Side chains at the interface of an antibody and a Rieske protein

Our target is a Rieske 2Fe-2S domain-containing protein from Myxococcota: MTWHAVAKVGDVKRGDVLAVAVAGTDIVVGLDGDRYFATQRKCVHRGGDLVEGIISRGHIICPQHGWRFSTETGKTPEPSELCLVTYAVRVVEERIEVELKEGSECPPSA

Our starting binder is an antibody Fv, with a heavy and a light variable domain: VH: QVQLVQSGAEVKKPGASVKVSCKASGYTDLRFEINWVRQAPGQGLEWMGWIYVYKGETNYAQKVQGRVTMTADTSTSTAYMDLRSLRSDDTAVYYCARDVYQGGQLIMDVWGQGTTVTVSS VL: DIVMTQTPLSLSVTPGQPASISCKSSQSLLYGKGNTFFYWYLQKPGQPPQLLIYKVSTRFSGVPDRFSGSGSGTDFTLKISRVEAEDVGIYYCMQGIGETQTFGQGTKVEIK

This is the structural model for those sequences.
């Protein structure tokens, strides 16, 4: 399991998301209030680009159909068991780091 | 056309509870939040909380935390707000309003007619 | 909590004249890619509130163009270019940033 530096603290403003390609994986890194989060870049509903989305009420909102996904868990309050893959995030000496690991996905029964 | 229809006026004594209903009609899609907003006589609007109707996820304003429970019944398209341990300063008109994603932002586009709750001895 | 402060709290306006309402937030309402979570509502006498403006300046469907919103960050203004009798009521600003929502105190607009 490997941590990747993806941005500096000042690169991501409150309520913003930043698109990053990390080891061949497209992700977004965002700041929900004071908490950094990271998810897959492509929305699981119909493939909307989450870098174009907004953060509201603890959720990232996909711009294509307005589906909402928890920035913490990737789960949705919509009538679906779909969810976003989330990644662990930490801040080390002003660097935002993301841990990519296999199996960081929602249960497939949804 | 989407409408939110609320239950009728209530008169309660201090210490009692009240449960206000908000029924959505004119559509079958439940992908929205219901906000509850109250207005005391001669006063402004006070947000109380929201509920995501389908899965029942809630968030409450701190002022009413511990006294309010918001629920929903998807089979009847109805949201409920239950306020307990009523005080005279809970006398207000209680509104429900749906919150939808439209035009790139969340908006409260449809409001119920309001339910007057009077708390008096 | 973000505090929303409206001024004035009351306006008495001659029909056909302009009106202006100010709203100030205790924190910036800019949140993300140019998104500002600021709204205006009108509550006509005996009616529930209705949405007028969202995103500072975007009129909701069916709202006449005599209503305009402006401002940025913490300072916002609603203008009515020519007040009509149907514009009477209480105007509320609102912020929707984060997990809570906060209204201003309201501005009562009357025709004299």
């Amino acid at each position: 399991m490997t941590w990747h530096a993806v941005a500096k603290v000042g690169d991501v403003k409150r309520g913003d998301v930043l698109a990053v390609a990390v080891a061949g994986t497209d992700i977004v890194v965002g700041l929900d209030g004071d908490r950094y989060f990271a998810t897959q870049r492509k929305c699981v509903h119909r493939g909307g680009d989450l870098v174009e989305g907004i953060i509201s009420r603890g959720h990232i909102i996909c711009p294509q159909h307005g589906w909402r996904f928890s920035t913490e868990t990737g789960k949705t309050p919509e009538p679906s068991e779909l969810c976003l893959v989330t990644y662990a995030v930490r801040v080390v000496e002003e660097r935002i780091e993301v841990e990519l690991k296999e199996g960081s996905e929602c249960p497939p029964s949804a | 056309q989407v409408q939110l229809v609320q239950s009728g006026a209530e008169v309660k004594k201090p210490g009692a509870s009240v449960k206000v209903s908000c029924k959505a009609s004119g559509y079958t899609d439940l992908r929205f939040e219901i906000n509850w907003v109250r207005q005391a006589p001669g006063q402004g609007l006070e947000w109380m909380g929201w509920i995501y109707v389908y899965k029942g996820e809630t968030n409450y304003a701190q002022k009413v935390q511990g006294r309010v429970t918001m629920t929903a019944d998807t089979s009847t398209s109805t949201a409920y707000m239950d306020l307990r341990s009523l005080r005279s300063d809970d006398t207000a008109v209680y509104y429900c309003a749906r919150d939808v994603y439209q035009g790139g932002q969340l908006i409260m586009d449809v409001w119920g007619q309001g339910t007057t709750v009077t708390v008096s001895s | 909590d973000i505090v929303m402060t409206q001024t004035p709290l009351s306006l008495s306006v001659t029909p056909g004249q302009p009106a202006s309402i100010s709203c100030k937030s205790s924190q910036s309402l800019l949140y993300g890619k140019g998104n500002t979570f600021f709204y205006w509502y009108l509550q006509k006498p005996g009616q529930p509130p209705q949405l007028l403006i969202y995103k500072v300046s975007t009129r909701f469907s069916g709202v006449p163009d005599r209503f305009s919103g402006s401002g940025s960050g913490t300072d916002f203004t609603l203008k009515i270019s020519r007040v009509e009798a149907e514009d009477v009521g209480i105007y509320y600003c609102m912020q929707g940033i984060g997990e809570t929502q906060t209204f201003g105190q309201g501005t009562k607009v009357e025709i004299k």

The site centres on the target's I54 to R68 stretch, where R57 sits in a loop between strands bearing I54 and I61. It also takes in target R14 to D16 and the loop around target P77 and E78. Numbering runs sequentially along each chain rather than by an antibody scheme. Every structure and binding effect here is inferred by computation, and none is measured.

Suppose I claim that heavy Y54->L, in CDR-H2, binds about as well as the starting design. True or false? False; it is predicted to bind worse. The tyrosine rests against target P79, whereas the leucine variant cannot be placed reliably. The ring may help seat this version of the binder, and the starting design remains the current lead.

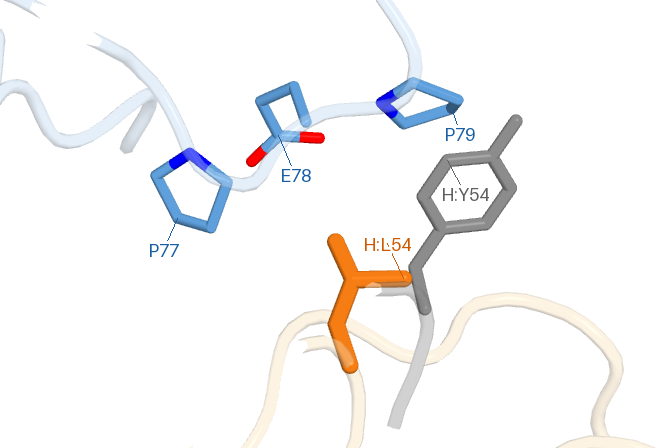
Heavy Y54->L is shown by target P77, E78 and P79, with the old side chain gray, the new one orange and target residues blue. Here and below, any dashes link polar atoms that lie close in one sampled model; the text goes by what most predictions agree on, which may be fewer bonds.

Does heavy Q105->A / light G96->A / light E99->W, spread over both CDR3 loops, make a better or a worse binder? A better one, by prediction, and it becomes the current lead. At light 99, glutamate lies against target R57 without a salt bridge, while tryptophan covers both R57 and G58. Heavy 105 only grazes target I54 either way, and light 96 gives up a faint touch on target S56.

Elsewhere, heavy N35 gains a hydrogen bond to target R57, and light Q27 and S28 gain bonds to target R14. The broad indole is a plausible contributor, but the three mutations arrive together and we cannot divide the credit.

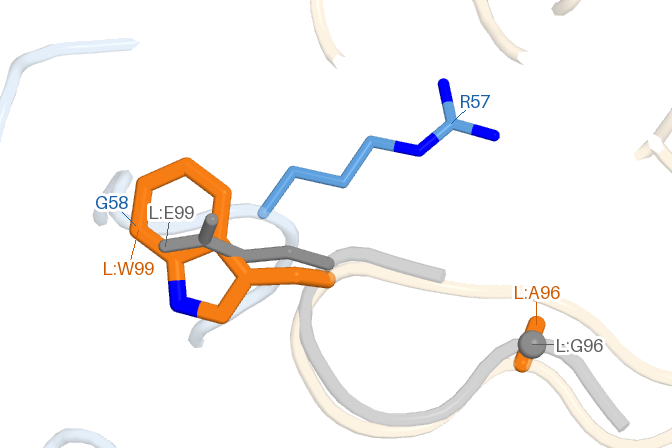
Light E99->W / light G96->A is shown with target R57 and G58.

How might heavy E33->Y, in CDR-H1, affect recognition of the target? Predicted recognition suffers badly. The glutamate forms salt bridges with target R57 and R68, and with tyrosine no dependable binding arrangement emerges. A neutral ring probably cannot replace an acid beside these arginines.

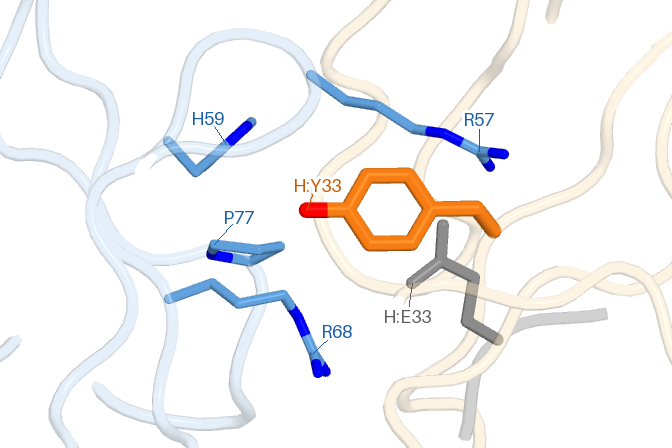
Heavy E33->Y is shown with target R57, H59, R68 and P77.

Is it true that heavy D99->F, in CDR-H3, leaves binding about where it is? No; modelled binding improves, and we carry the mutation forward. The aspartate's salt bridge to target R57 gives way to phenylalanine packing against the same residue, whose flat guanidinium group may suit an aromatic neighbour. Other contacts shift too: heavy Y54 now reaches target P77 and E78, while heavy N35 loses its hydrogen bond to target R57.

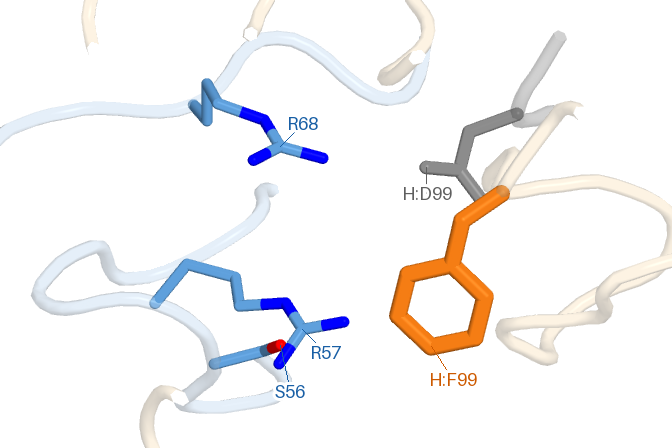
Heavy D99->F is shown with target S56, R57 and R68.

Would you judge light W99->D a change for the better or for the worse? For the worse, the prediction says, so the tryptophan stays. It spans target R57 and G58, whereas the short aspartate scarcely reaches R57. An opposite charge that forms no salt bridge seems a poor exchange for that surface.

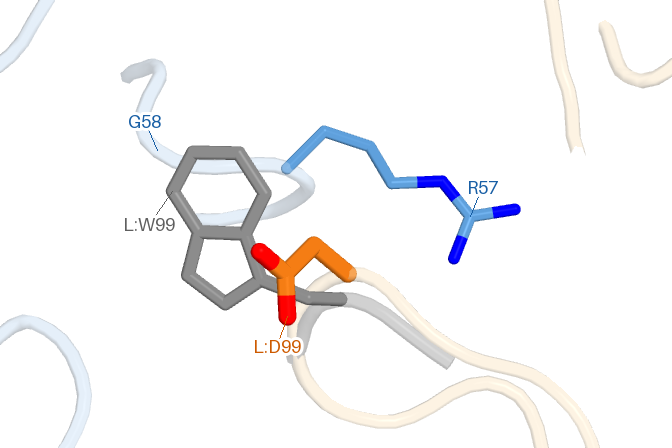
Light W99->D is shown with target R57 and G58.

What do you suppose heavy E33->I does to recognition? It is predicted to fall sharply. The glutamate's packing and salt bridges at the target arginines give way to a complex with no trustworthy geometry. Since both an aromatic and an aliphatic replacement fare so poorly, the negative charge is probably what this position needs.

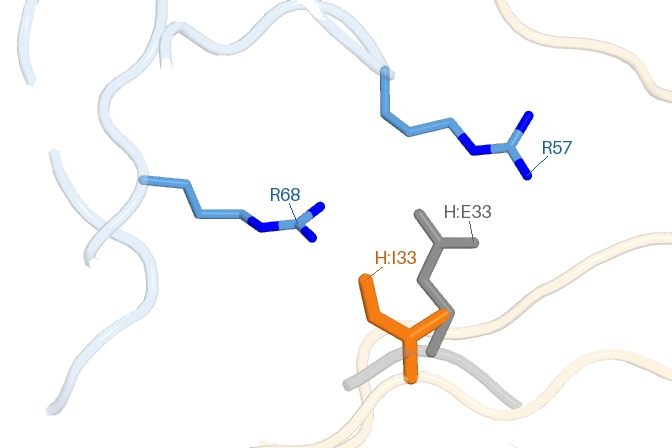
Heavy E33->I, laid onto the earlier design's pose, is shown with target R57 and R68.

If I say that heavy L106->M, in CDR-H3, binds about as well as the current lead, do you agree? The computation says it binds better, and it takes over as the current lead. Both side chains lean on target I61, and light F37 loses its contact with target I54. Flexible methionine may fit more comfortably, but the contacts do not explain the gain.

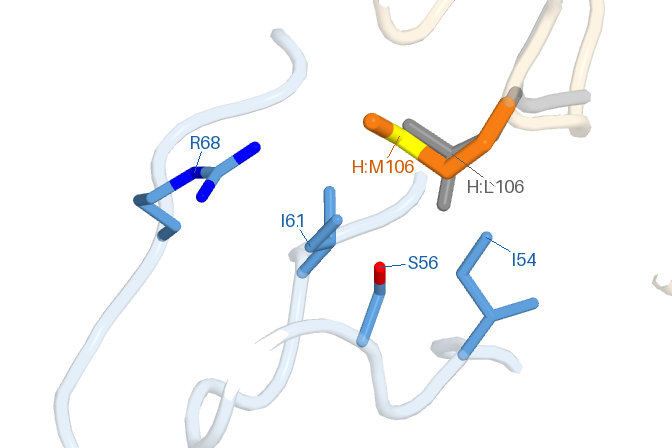
Heavy L106->M is shown with target I54, S56, I61 and R68.

Can you tell me whether heavy W50->D / heavy Y54->T / heavy Y101->M gives a stronger or a weaker binder? Its predicted binding is far weaker. In the current lead, heavy W50 lies against target R57, heavy Y54 against target P77 to P79, and heavy Y101 across target I54, I61, P63 and G66. With all three rings gone, the variant has no reliable placement. Lost aromatic packing is a likely cause, though we cannot blame any one mutation.

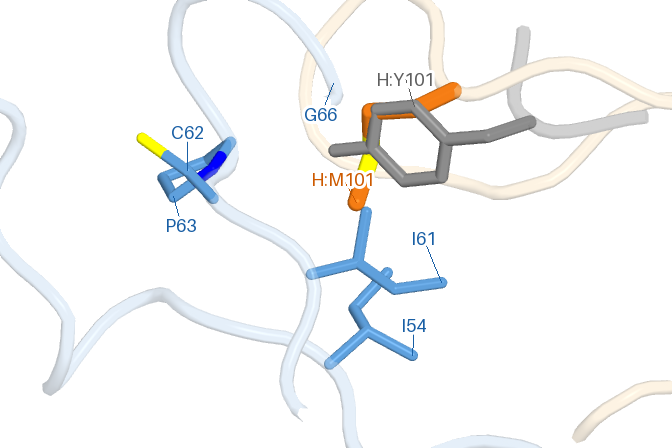
Heavy Y101->M is shown with target I54, I61, C62, P63 and G66.

What happens to recognition if we make heavy Y54->L in the current lead? It improves in the prediction, and the leucine is kept. Tyrosine touches target P77, E78 and P79, while leucine retains only P77 and E78, so the contacts alone offer no reason. Recall that this same mutation ranks worse in the starting design. Its value evidently depends on the other mutations present, perhaps because they alter how CDR-H2 meets the target loop.

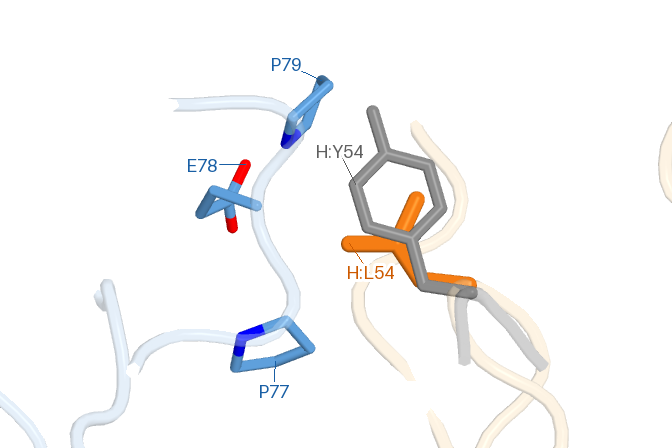
Heavy Y54->L is shown with target P77, E78 and P79.

True or false: light G32->I, in CDR-L1, makes little difference to binding? False; computed binding is much worse. The glycine makes a backbone-to-backbone hydrogen bond with target R14. Isoleucine loses that bond and presses on target K13 and D16, while neighbouring light Y31 loses its hydrogen bond and packing with target G33. The branched side chain probably prevents the close backbone approach that glycine allows.

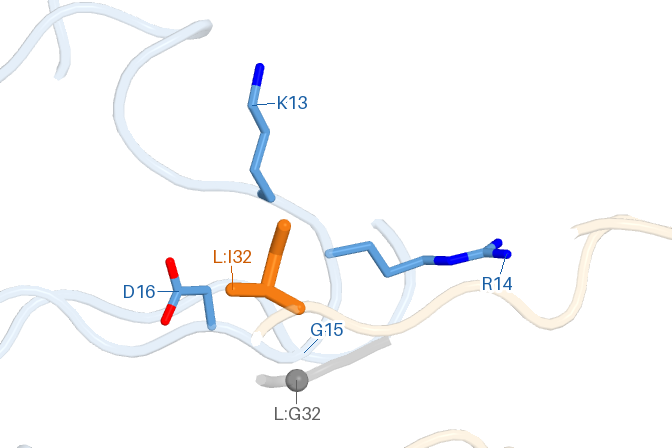
Light G32->I is shown with target K13, R14, G15 and D16.

Should we expect a better or a worse binder from light K33->L? A worse one, as modelled. The lysine forms a salt bridge with target D16, donates a hydrogen bond to the backbone of target V51 and lies along target E52. Leucine has no charged tip for such polar partners and keeps no lasting contact with the target.

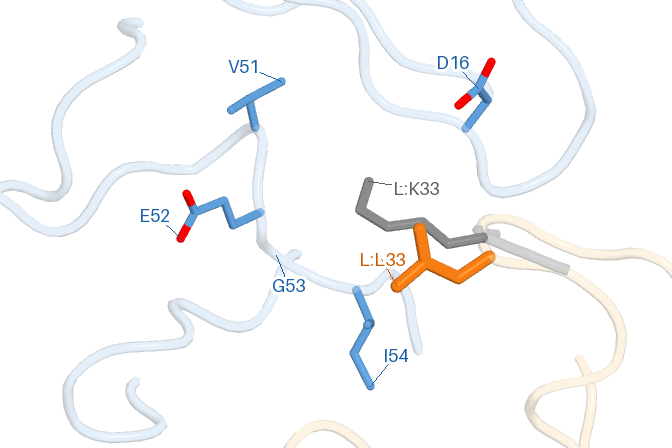
Light K33->L is shown with target D16, V51, E52, G53 and I54.

Can you work out the effect of heavy F99->R on recognition? It is expected to suffer. Like phenylalanine, the arginine packs against target R57, but it brings one positive charge close to another. Heavy M106 gains contact with target I54, yet the backbones of light G98 and T100 lose their hydrogen bonds to target R57. Repulsion plausibly unsettles the network around that residue.

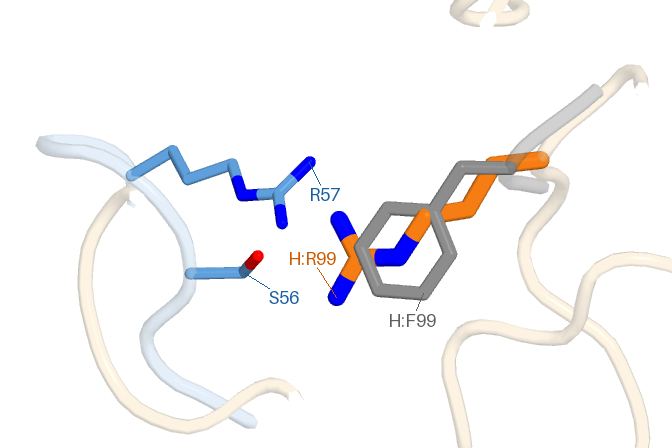
Heavy F99->R is shown with target S56 and R57.

Would you accept that heavy K55->V, in CDR-H2, binds about as well as the current lead? That holds; the two are predicted to be about equal, and the lysine stays. Either side chain rests on target P77, which suggests that this contact depends on nonpolar atoms more than on charge.

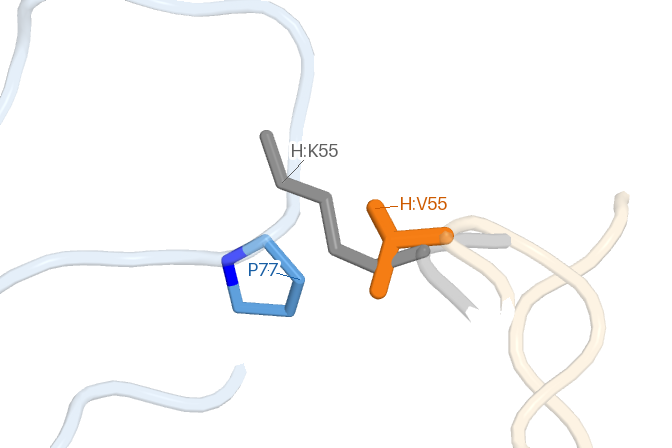
Heavy K55->V is shown with target P77.

Does heavy G104->D, in CDR-H3, help or hurt the binder? Neither; predicted binding stays comparable, and we keep the glycine. Both residues merely brush target I54, so the added acid seems to lie at the rim of the interface, with little to gain or disturb.

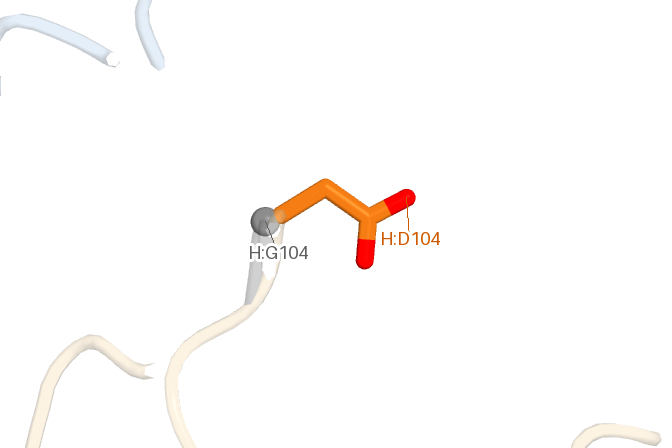
Heavy G104->D is shown with no target residue near enough to be drawn.

How do you think recognition responds to heavy R31->M, in CDR-H1? Modelled recognition declines. Methionine preserves the arginine's packing on target W67 and E78 but cannot form its salt bridge with E78. Among the shifts elsewhere, light K33 trades its salt bridge to target D16 for a backbone hydrogen bond. The lost charge pairing is the likeliest explanation.

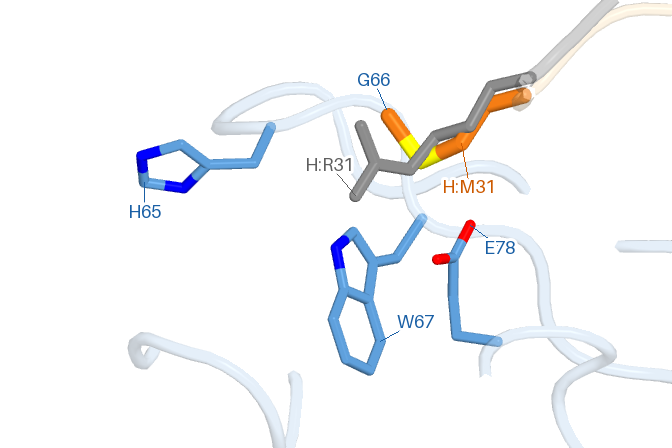
Heavy R31->M is shown with target H65, G66, W67 and E78.

The best design of these trials carries heavy Y54->L / D99->F / Q105->A / L106->M and light G96->A / E99->W. It is predicted to bind far better than the starting design, through a confidently modelled interface.

Here is its sequence: VH: QVQLVQSGAEVKKPGASVKVSCKASGYTDLRFEINWVRQAPGQGLEWMGWIYVLKGETNYAQKVQGRVTMTADTSTSTAYMDLRSLRSDDTAVYYCARFVYQGGAMIMDVWGQGTTVTVSS VL: DIVMTQTPLSLSVTPGQPASISCKSSQSLLYGKGNTFFYWYLQKPGQPPQLLIYKVSTRFSGVPDRFSGSGSGTDFTLKISRVEAEDVGIYYCMQAIGWTQTFGQGTKVEIK

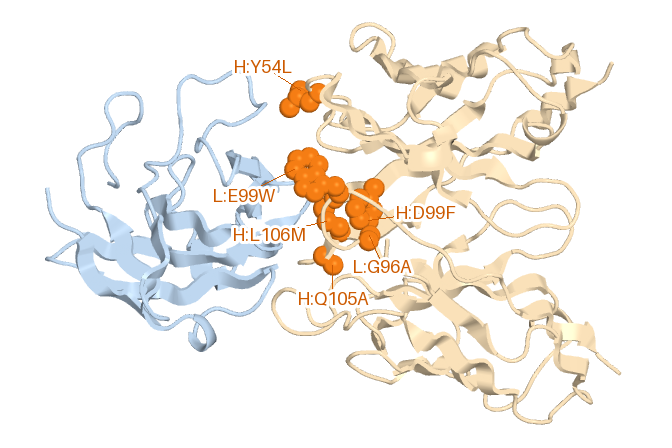
The whole final complex is shown with the target pale blue, the binder pale orange and the side chains that differ from the start as orange spheres.

So what does this target want from a binder? The predictions favor surrounding target R57 with an acid at heavy 33, aromatic rings at heavy 99 and light 99, and hydrogen bonds from the CDR-L3 backbone. They favor methionine over leucine at heavy 106, against target I61, and leucine at heavy 54 only in the company of the other retained mutations. Heavy W50 and Y101 also provide packing and look worth keeping, although neither is tested alone.

On the flanks, the predictions favor positive side chains at heavy 31 and light 33, paired with target E78 and D16, and glycine at light 32 to meet the backbone of target R14. Heavy 55 and 104 each tolerate the one replacement tried. The changes to avoid, by these predictions, are losing the charge at heavy 31, heavy 33 or light 33, setting a positive charge against target R57, shrinking light 99 to a short acid, adding bulk at light 32, and stripping several aromatic contacts at once.